Mutating a minibinder against magnesium-dependent phosphatase-1

The target is magnesium-dependent phosphatase-1 from the CUG-Ser1 clade.

Target sequence: MSNNSAYPTAVVFDLDYTLWPCWCDTHISPPLKSLSHNQVVDSSGTKLSFYPHVESIILELVASNVTIIAASRTATPQVAKKLLTLLHINNKSAIHYFDALEWGQGSKTKHIKLAAKQLGLLKELEQGEFILFDDELRNRDVASVNCHFVHVPNESLGLTKTIFDKGLQSWRGKQNKQKGNSQTSDVYNDYYRT

Starting binder sequence: SKYDERADIIKKVKMILAFVAQNQGNLLALLRASPKGRQLIDDMEDVLSEFIRAVAKNPTPENRELIKQAKQALFEAKKVQKELDKLQ

Predicted structure:
């Protein structure tokens, strides 16, 4: 039984500096126009595309039946949604690949719990079946709701295939230890800490 | 409700803008030295983001300028957050 090919039930992506190289609330001046399937422009002439590896990563997750979630604290969710609508993955609007979009202030833990509840995946979240890719280290606190955190450290490169593969392997290693080390129920739950 | 939450947010934004202006060019150093600096910058980001989300949909001439200033302050706050994160 090989776990080296396992995928989580869900992957959560931050947007700004994870999937595209900007903060869309501060650097983008609507309205947006499509220049091509892979490029949009704002009213000030600022051009934006996904980072180069994003398309292949999302298509890999789709092929593996992974639930895909966006979670962003952006002050302008309408801009982020429009970017996802105008940019394309495999000749389809990128927004169609996301099973949930979570917005607003507050912690990524709140966003992830809301998405899991909406999608009926709370049990899978508790089982460690979620990974978050995010450029901000402050969001490491998602480990408190059993979400595996993977840092996207380079604003110039964003989410790369290398970061994605290492994050997936790190998650697989964590899941293998849980299966190999214990057959007894482990009370690993943030709920008991309150 | 007797009280207007939008007016309260605008007041908080104006206070943040004054604070940023008073500490222009020195904000990172000030907040890095403060034991609560990370919490302060996170709170500023939250207030500025809430204002932009809540008010920018119905701009007036006064609000248009305030929105521009809030976005610039939010940009500076995000830069400071990024630099503080690098110190971990």
């Amino acid at each position: 039984m090989s776990n080296n090919s396992a995928y989580p039930t869900a992957v959560v992506f931050d947007l700004d500096y994870t999937l595209w190289p900007c903060w869309c609330d501060t650097h983008i001046s609507p309205p947006l126009k499509s220049l091509s399937h892979n490029q949009v422009v704002d009213s000030s002439g600022t051009k934006l595309s996904f980072y180069p590896h994003v398309e292949s990563i999302i298509l890999e997750l789709v092929a593996s039946n992974v639930t895909i979630i966006a979670a962003s604290r952006t002050a302008t969710p309408q801009v982020a949604k429009k970017l996802l609508t105008l940019l394309h993955i495999n000749n389809k609007s990128a927004i169609h690949y996301f099973d949930a979009l979570e917005w607003g202030q507050g912690s990524k833990t709140k966003h992830i719990k809301l998405a899991a509840k909406q999608l009926g995946l709370l049990k899978e979240l508790e089982q460690g079946e979620f990974i978050l890719f995010d450029d901000e280290l402050r969001n490491r606190d998602v480990a408190s709701v059993n979400c595996h955190f993977v840092h996207v450290p380079n604003e110039s490169l964003g989410l790369t295939k290398t970061i994605f593969d290492k994050g997936l392997q790190s998650w697989r290693g964590k899941q293998n230890k849980q299966k190999g080390n214990s057959q007894t129920s482990d009370v690993y739950n943030d709920y008991y800490r309150t | 409700s007797k009280y207007d939450e939008r007016a309260d947010i605008i007041k908080k934004v104006k206070m943040i803008l004054a604070f940023v202006a008073q500490n222009q060019g020195n904000l990172l150093a000030l907040l890095r030295a403060s034991p609560k600096g990370r919490q302060l910058i996170d709170d500023m980001e939250d207030v500025l983001s809430e204002f932009i989300r809540a008010v920018a949909k119905n701009p007036t001439p006064e609000n248009r300028e305030l929105i521009k200033q809030a976005k610039q302050a939010l940009f500076e706050a995000k830069k400071v957050q990024k630099e503080l994160d690098k110190l971990q």

Every structure and binding outcome here comes from computation, not from experiment.

The first candidate makes E45D and K71R in the starting binder, which serves as the parent until something beats it. Glu45 forms a salt bridge with the target's Arg138, while Lys71 only grazes its Asp25, Thr26 and Ile28. What outcome for predicted binding would you anticipate? Essentially no change, so the parent stays. The shorter Asp45 hardly reaches Arg138, but Arg71 hydrogen-bonds to the backbone of Asp25. The loss and gain may offset each other.

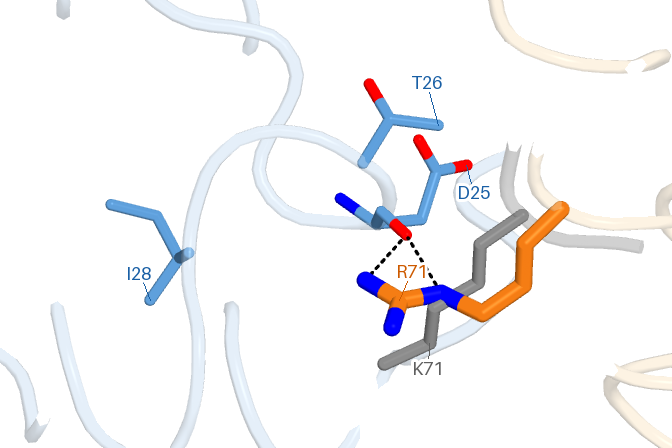
K71R beside target Asp25, Thr26 and Ile28, with the old side chain gray, the new one orange and target residues blue. Dashes in these pictures mark polar contacts in a single prediction; the text follows the consensus of the predictions, so the two can differ.

Binder Lys78 rests against the target's Trp23 and forms a salt bridge with its Asp25. True or false: the K78V variant would outperform the parent in predicted binding. False, it falls far behind, and no reliable pose emerges. Lysine offers a long hydrocarbon stem to the ring and a positive tip to the acid, whereas short, uncharged valine probably serves neither well.

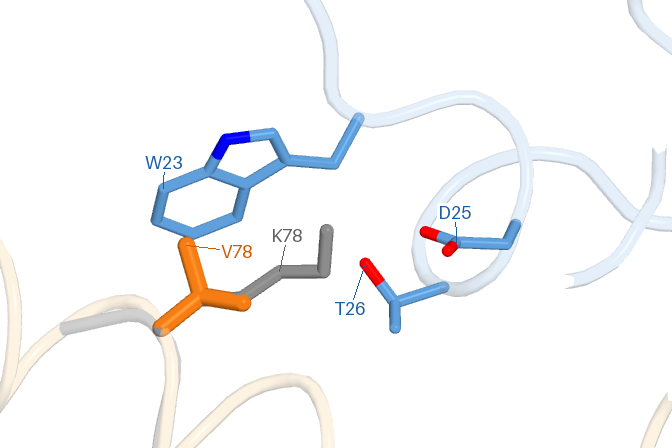
K78V laid onto the parent's pose, with target Trp23, Asp25 and Thr26.

The next candidate pairs K78V with R38Y. Binder Arg38 lies near a like charge, the target's Arg138, while Lys78 contacts Trp23 and Asp25. Would the modelled complex be more or less stable? Much less stable, again without a trustworthy pose. Any relief of repulsion from Tyr38 fails to make up for replacing Lys78.

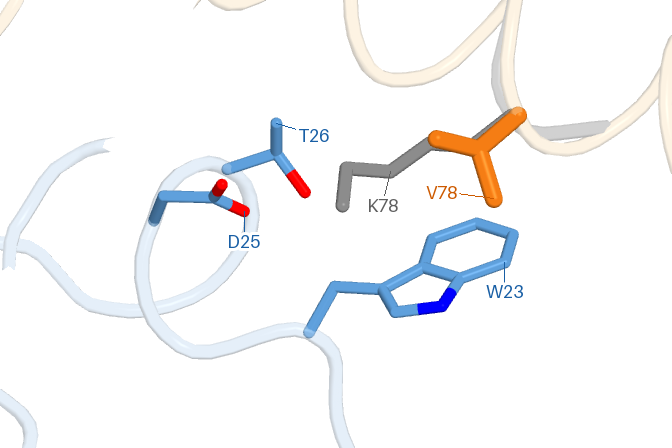
K78V from the double mutant, laid onto the parent's pose, with target Trp23, Asp25 and Thr26.

Binder Phe75 lies against the target's Trp23, Thr26 and His27, and Gln81 just brushes its Arg138. Would a variant with F75W and Q81D be expected to outcompete the parent? No, it would plausibly lose. Asp81 gains a salt bridge with Arg138, but Trp75 keeps only Trp23 and Thr26. The larger ring may fit this loop poorly, although either mutation could be responsible.

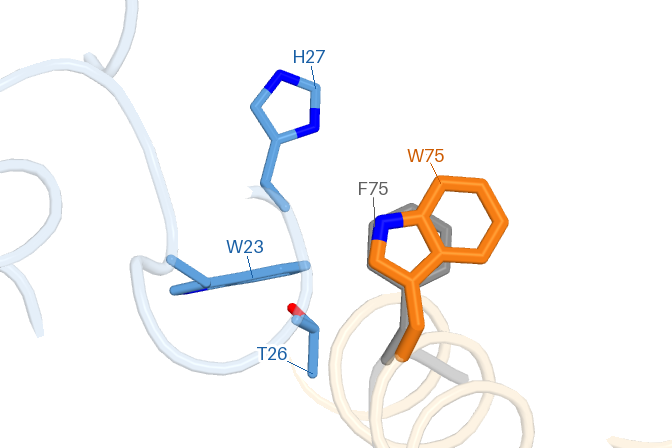
F75W with target Trp23, Thr26 and His27.

Now take R53Q with F75H. Binder Arg53 hydrogen-bonds to the target's Gln105 and Thr74 backbone and touches Gly104, while Phe75 covers Trp23, Thr26 and His27. Does the pair compromise predicted binding? No, it is an improvement and becomes the parent. Gln53 trades the arginine's contacts for packing on Pro77, and binder Gln81 settles against Arg138. His75 keeps the phenylalanine's partners and adds a hydrogen bond to Thr26. A compact polar ring may suit this partly polar loop, but the two mutations share the credit.

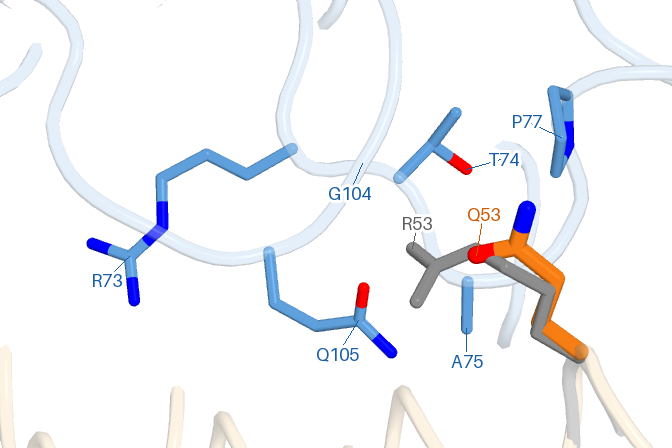
R53Q with target Thr74, Pro77, Gly104 and Gln105.

In this parent, Asp46 forms a salt bridge with the target's Arg73, and Ser49 sits against its Ala75. Do D46L and S49L together reduce predicted binding? Yes, severely. Both leucines touch Gln105 and Leu49 keeps Ala75, but the salt bridge is gone, as is binder Gln81's packing on Arg138. Two bulky hydrophobic groups probably suit this polar patch poorly.

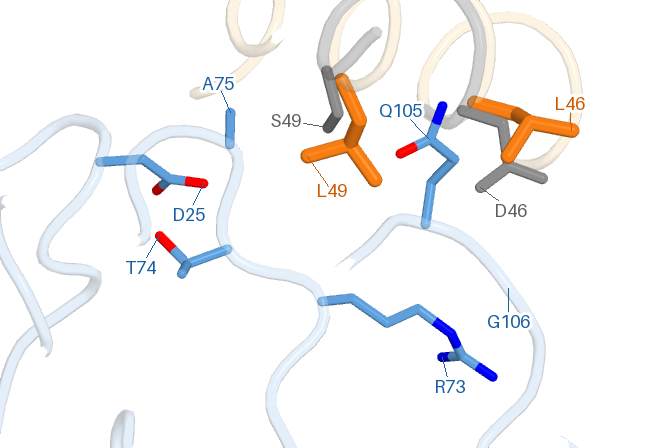
S49L and D46L with target Arg73, Ala75 and Gln105.

Suppose only Ser49, the binder's small contact with target Ala75, is changed. What would you expect S49E to do to binding? A decline is predicted. Glu49 still touches Ala75 but brings its negative charge near the target's Asp25, and binder Gln53 loses Pro77. Repulsion and added bulk are both plausible causes.

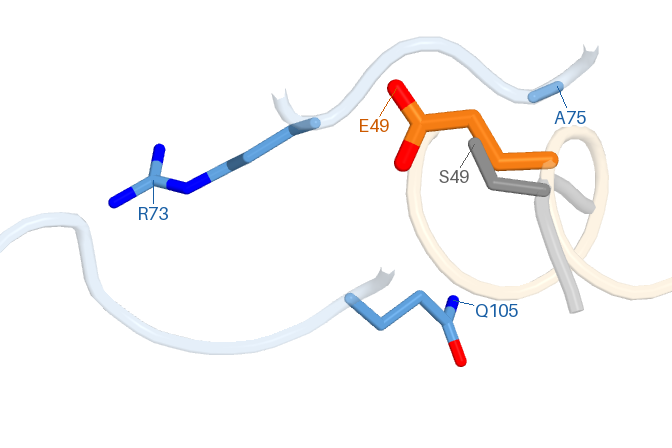
S49E with target Arg73, Ala75 and Gln105.

Binder Glu50 leans on the target's Gln105, and Lys79 on its Trp23. True or false: a candidate with E50P and K79I would beat the parent in modelled binding. False, it underperforms. Both new residues keep those partners, although binder Gln81 loses its packing on Arg138. Proline lacks the backbone NH that a helix needs, so strain in the binder's third helix is a reasonable suspect, but K79I may contribute.

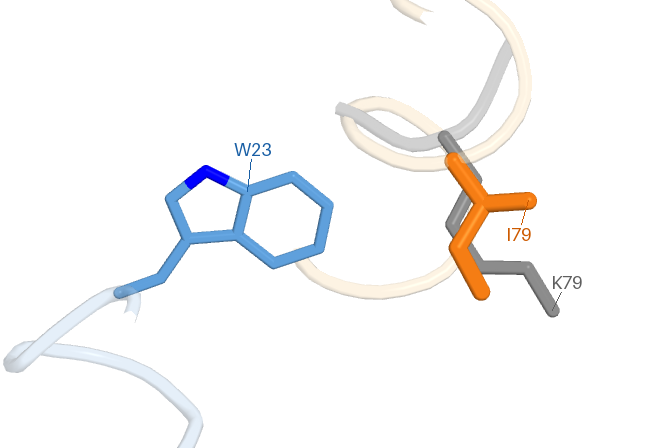
K79I with target Trp23.

Consider H75N with K82L. Binder His75 contacts the target's Trp23, Thr26 and His27, while Lys82 lies on Trp23 and forms salt bridges with Asp135 and Glu155. Would the predicted complex be more or less stable? About equally stable, so neither mutation is kept. Asn75 touches Trp23 and hydrogen-bonds to both Thr26 and His27, while Leu82 retains only Trp23. Either the salt bridges at 82 matter little or the asparagine compensates.

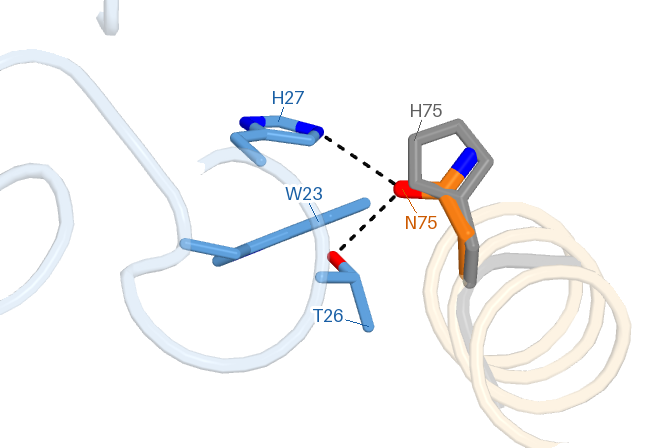
H75N with target Trp23, Thr26 and His27.

K78F puts an aromatic ring in place of the binder lysine that contacts target Trp23 and Asp25. Would this variant be expected to outcompete the parent? No, it is predicted to lose badly, with no dependable pose. A ring could in principle stack on tryptophan, but it cannot pair with aspartate. Since small and large hydrophobic replacements both fail, the lysine's charge and flexible reach appear important.

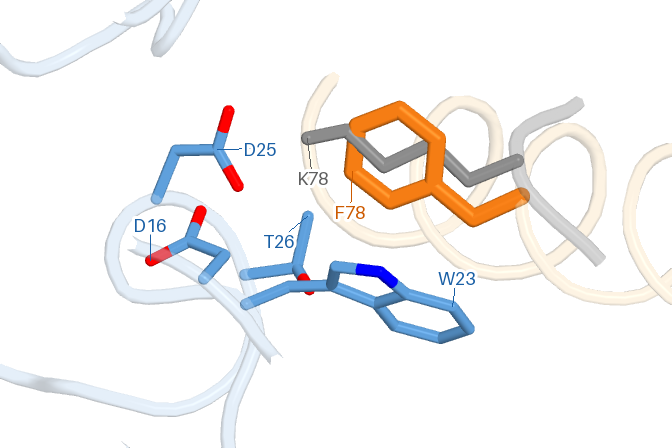
K78F with target Asp16, Trp23, Asp25 and Thr26.

Another candidate combines D46E with S49E, changing the binder residues that pair with target Arg73 and touch target Ala75, respectively. Does this compromise modelled binding? Yes, it does. Glu49 takes over the salt bridge to Arg73, and Glu46 makes a backbone hydrogen bond with Gln105. As with S49E alone, however, Glu49 sits near Asp25 and binder Gln53 loses Pro77, so the same drawbacks probably apply.

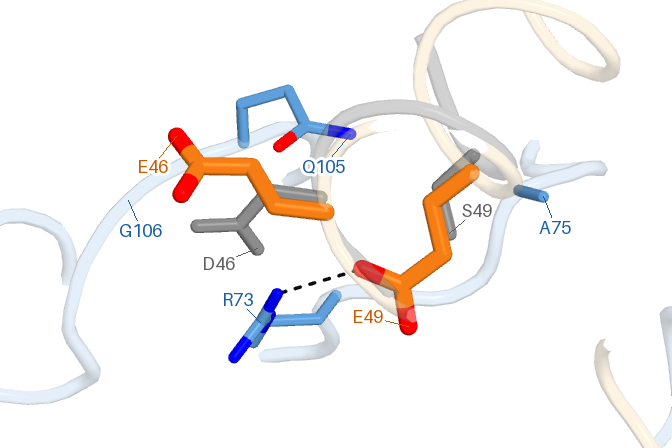
S49E and D46E with target Arg73, Ala75 and Gln105.

Binder Lys82 contacts the target's Trp23, Asp135 and Glu155, while Asp85 only skims Glu136, Leu137 and Arg138. Do K82M and D85F reduce predicted binding? No, it holds about level, and the parent stays. Met82 has little contact with Trp23 or Glu155, while Phe85 packs against Arg138. The new packing may compensate, but this second tie suggests that charge at 82 is dispensable.

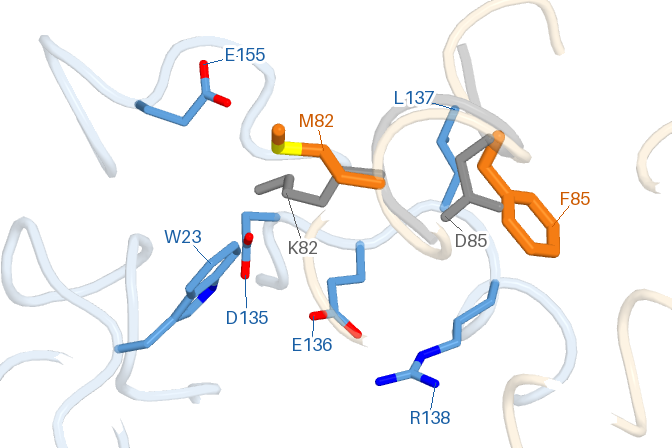
D85F and K82M with target Trp23, Asp135, Arg138 and Glu155.

Q81N shortens a binder side chain that rests on the target's Arg138. What effect on computed binding would you anticipate? An improvement, and this candidate becomes the parent. Asn81 itself scarcely touches Arg138. Elsewhere, binder Ser49 gains a hydrogen bond to Gln105 and Asp85 meets Glu136, while Asp46 loses its salt bridge to Arg73. The shorter residue may let the binder settle differently, though its own contacts do not explain the gain.

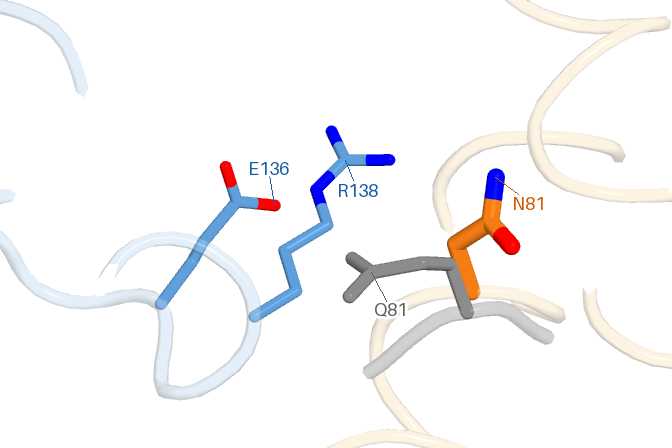
Q81N with target Glu136 and Arg138.

In the new parent, Ala77 has no consistent contact with the target, and Lys82 lies on the target's Trp23 while pairing with its Glu155. True or false: a variant with A77L and K82R would be predicted to outperform the parent. True, and both mutations are carried forward. Arg82 packs against Tyr17 as well as Trp23 and Glu155, and binder Lys86 gains a salt bridge to Glu155, although some contacts elsewhere fade. Arginine's broad, flat end may suit the aromatic pair. Leu77 still has no steady target contact but could help by supporting the binder's helix, so the cause remains uncertain.

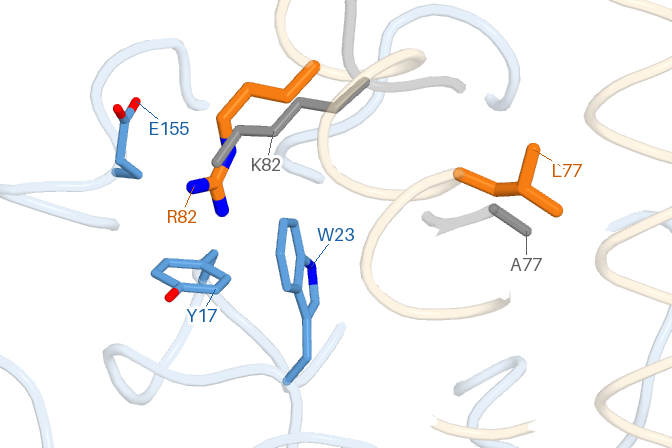
K82R and A77L with target Tyr17, Trp23 and Glu155.

Binder Glu45 and Lys86 now form salt bridges with the target's Arg138 and Glu155, respectively. With E45H and K86M, would the modelled complex be more or less stable? Less stable. His45 lies against Arg73 instead, and Met86 has no lasting contact. Losing both charge pairs is the likely cost. The bridge at 45 was lost earlier in a candidate that tied, so it may not explain the decline alone.

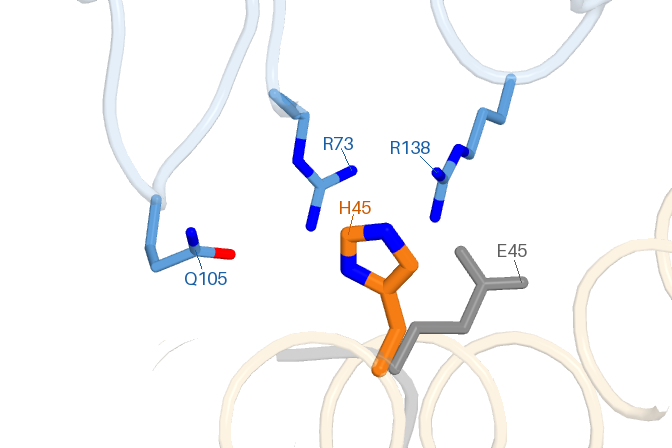
E45H with target Arg73, Gln105 and Arg138.

Binder Gln53 sits against the target's Pro77, and Q53G removes its side chain. Would the variant be expected to outcompete the parent? Plausibly not, as they look evenly matched, and the parent is kept. Gly53 only grazes Ala75, and binder Gln88 loses Leu137. The tie suggests that packing on Pro77 adds little.

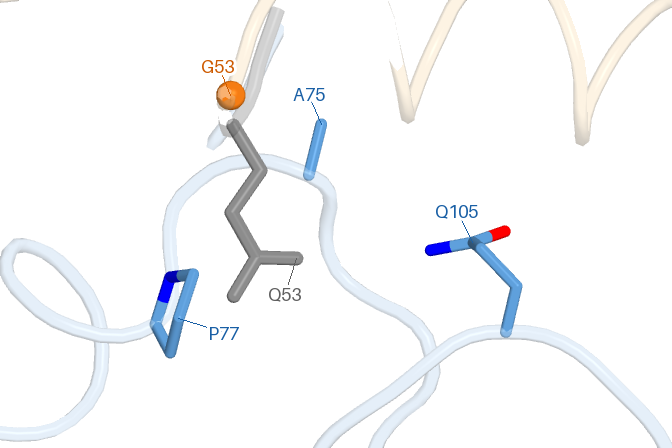
Q53G with target Ala75, Pro77 and Gln105.

Binder Leu74 touches the target's Thr26, and Gln88, at the end of the chain, touches its Leu137. Do L74F and Q88R compromise predicted binding? Yes, they do. Phe74 reaches Asp25 as well as Thr26, and Arg88 stays on Leu137, but binder Ser49 and Gln53 lose Ala75 and Pro77. The larger ring may push the neighboring helix away from the target, though Q88R cannot be ruled out.

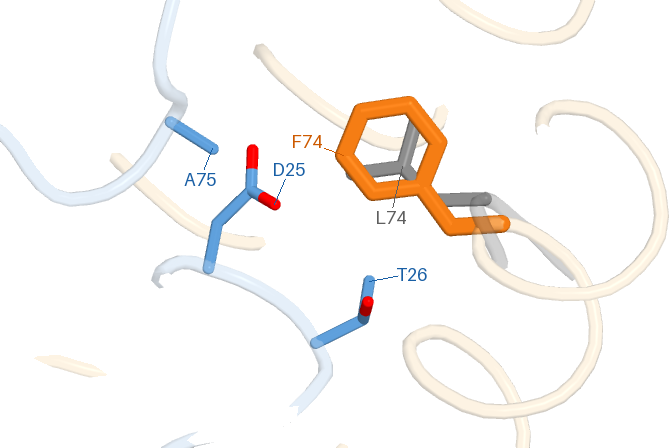
L74F with target Asp25, Thr26 and Ala75.

The best design overall carries R53Q, F75H, A77L, Q81N and K82R. It has a confidently modelled interface and is predicted to bind far better than the starting design.

Final binder sequence: SKYDERADIIKKVKMILAFVAQNQGNLLALLRASPKGRQLIDDMEDVLSEFIQAVAKNPTPENRELIKQAKQALHELKKVNRELDKLQ

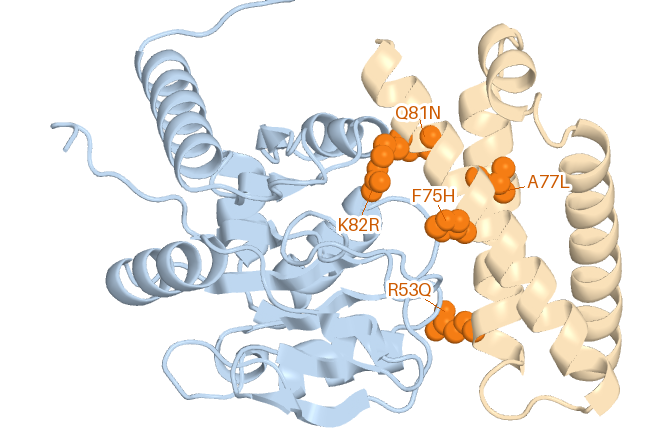
The final complex, with the target pale blue, the binder pale orange and side chains that differ from the start as orange spheres.

The predictions favor a binder whose fourth helix surrounds the target's Trp23 with positions 75, 78, 79 and 82. Lys78, which also pairs with target Asp25, is the clearest requirement. Position 75 appears to suit a compact hydrogen-bonding residue, histidine or asparagine, facing target Thr26 and His27. Position 82 is more tolerant, with arginine against target Tyr17 in the best design and Lys86 nearby pairing with target Glu155. At 81, asparagine is preferred to glutamine.

On the third helix, the predictions favor a small serine at 49 against target Ala75, and the best design keeps acids at 42 and 45 opposite target Arg138. Position 53 needs little side chain. Avoid valine or phenylalanine at 78 and glutamate at 49. On the weaker evidence of paired mutations, also avoid leucines at 46 and 49, proline at 50, larger rings at 74 and 75, and removing the charges at 45 and 86 together.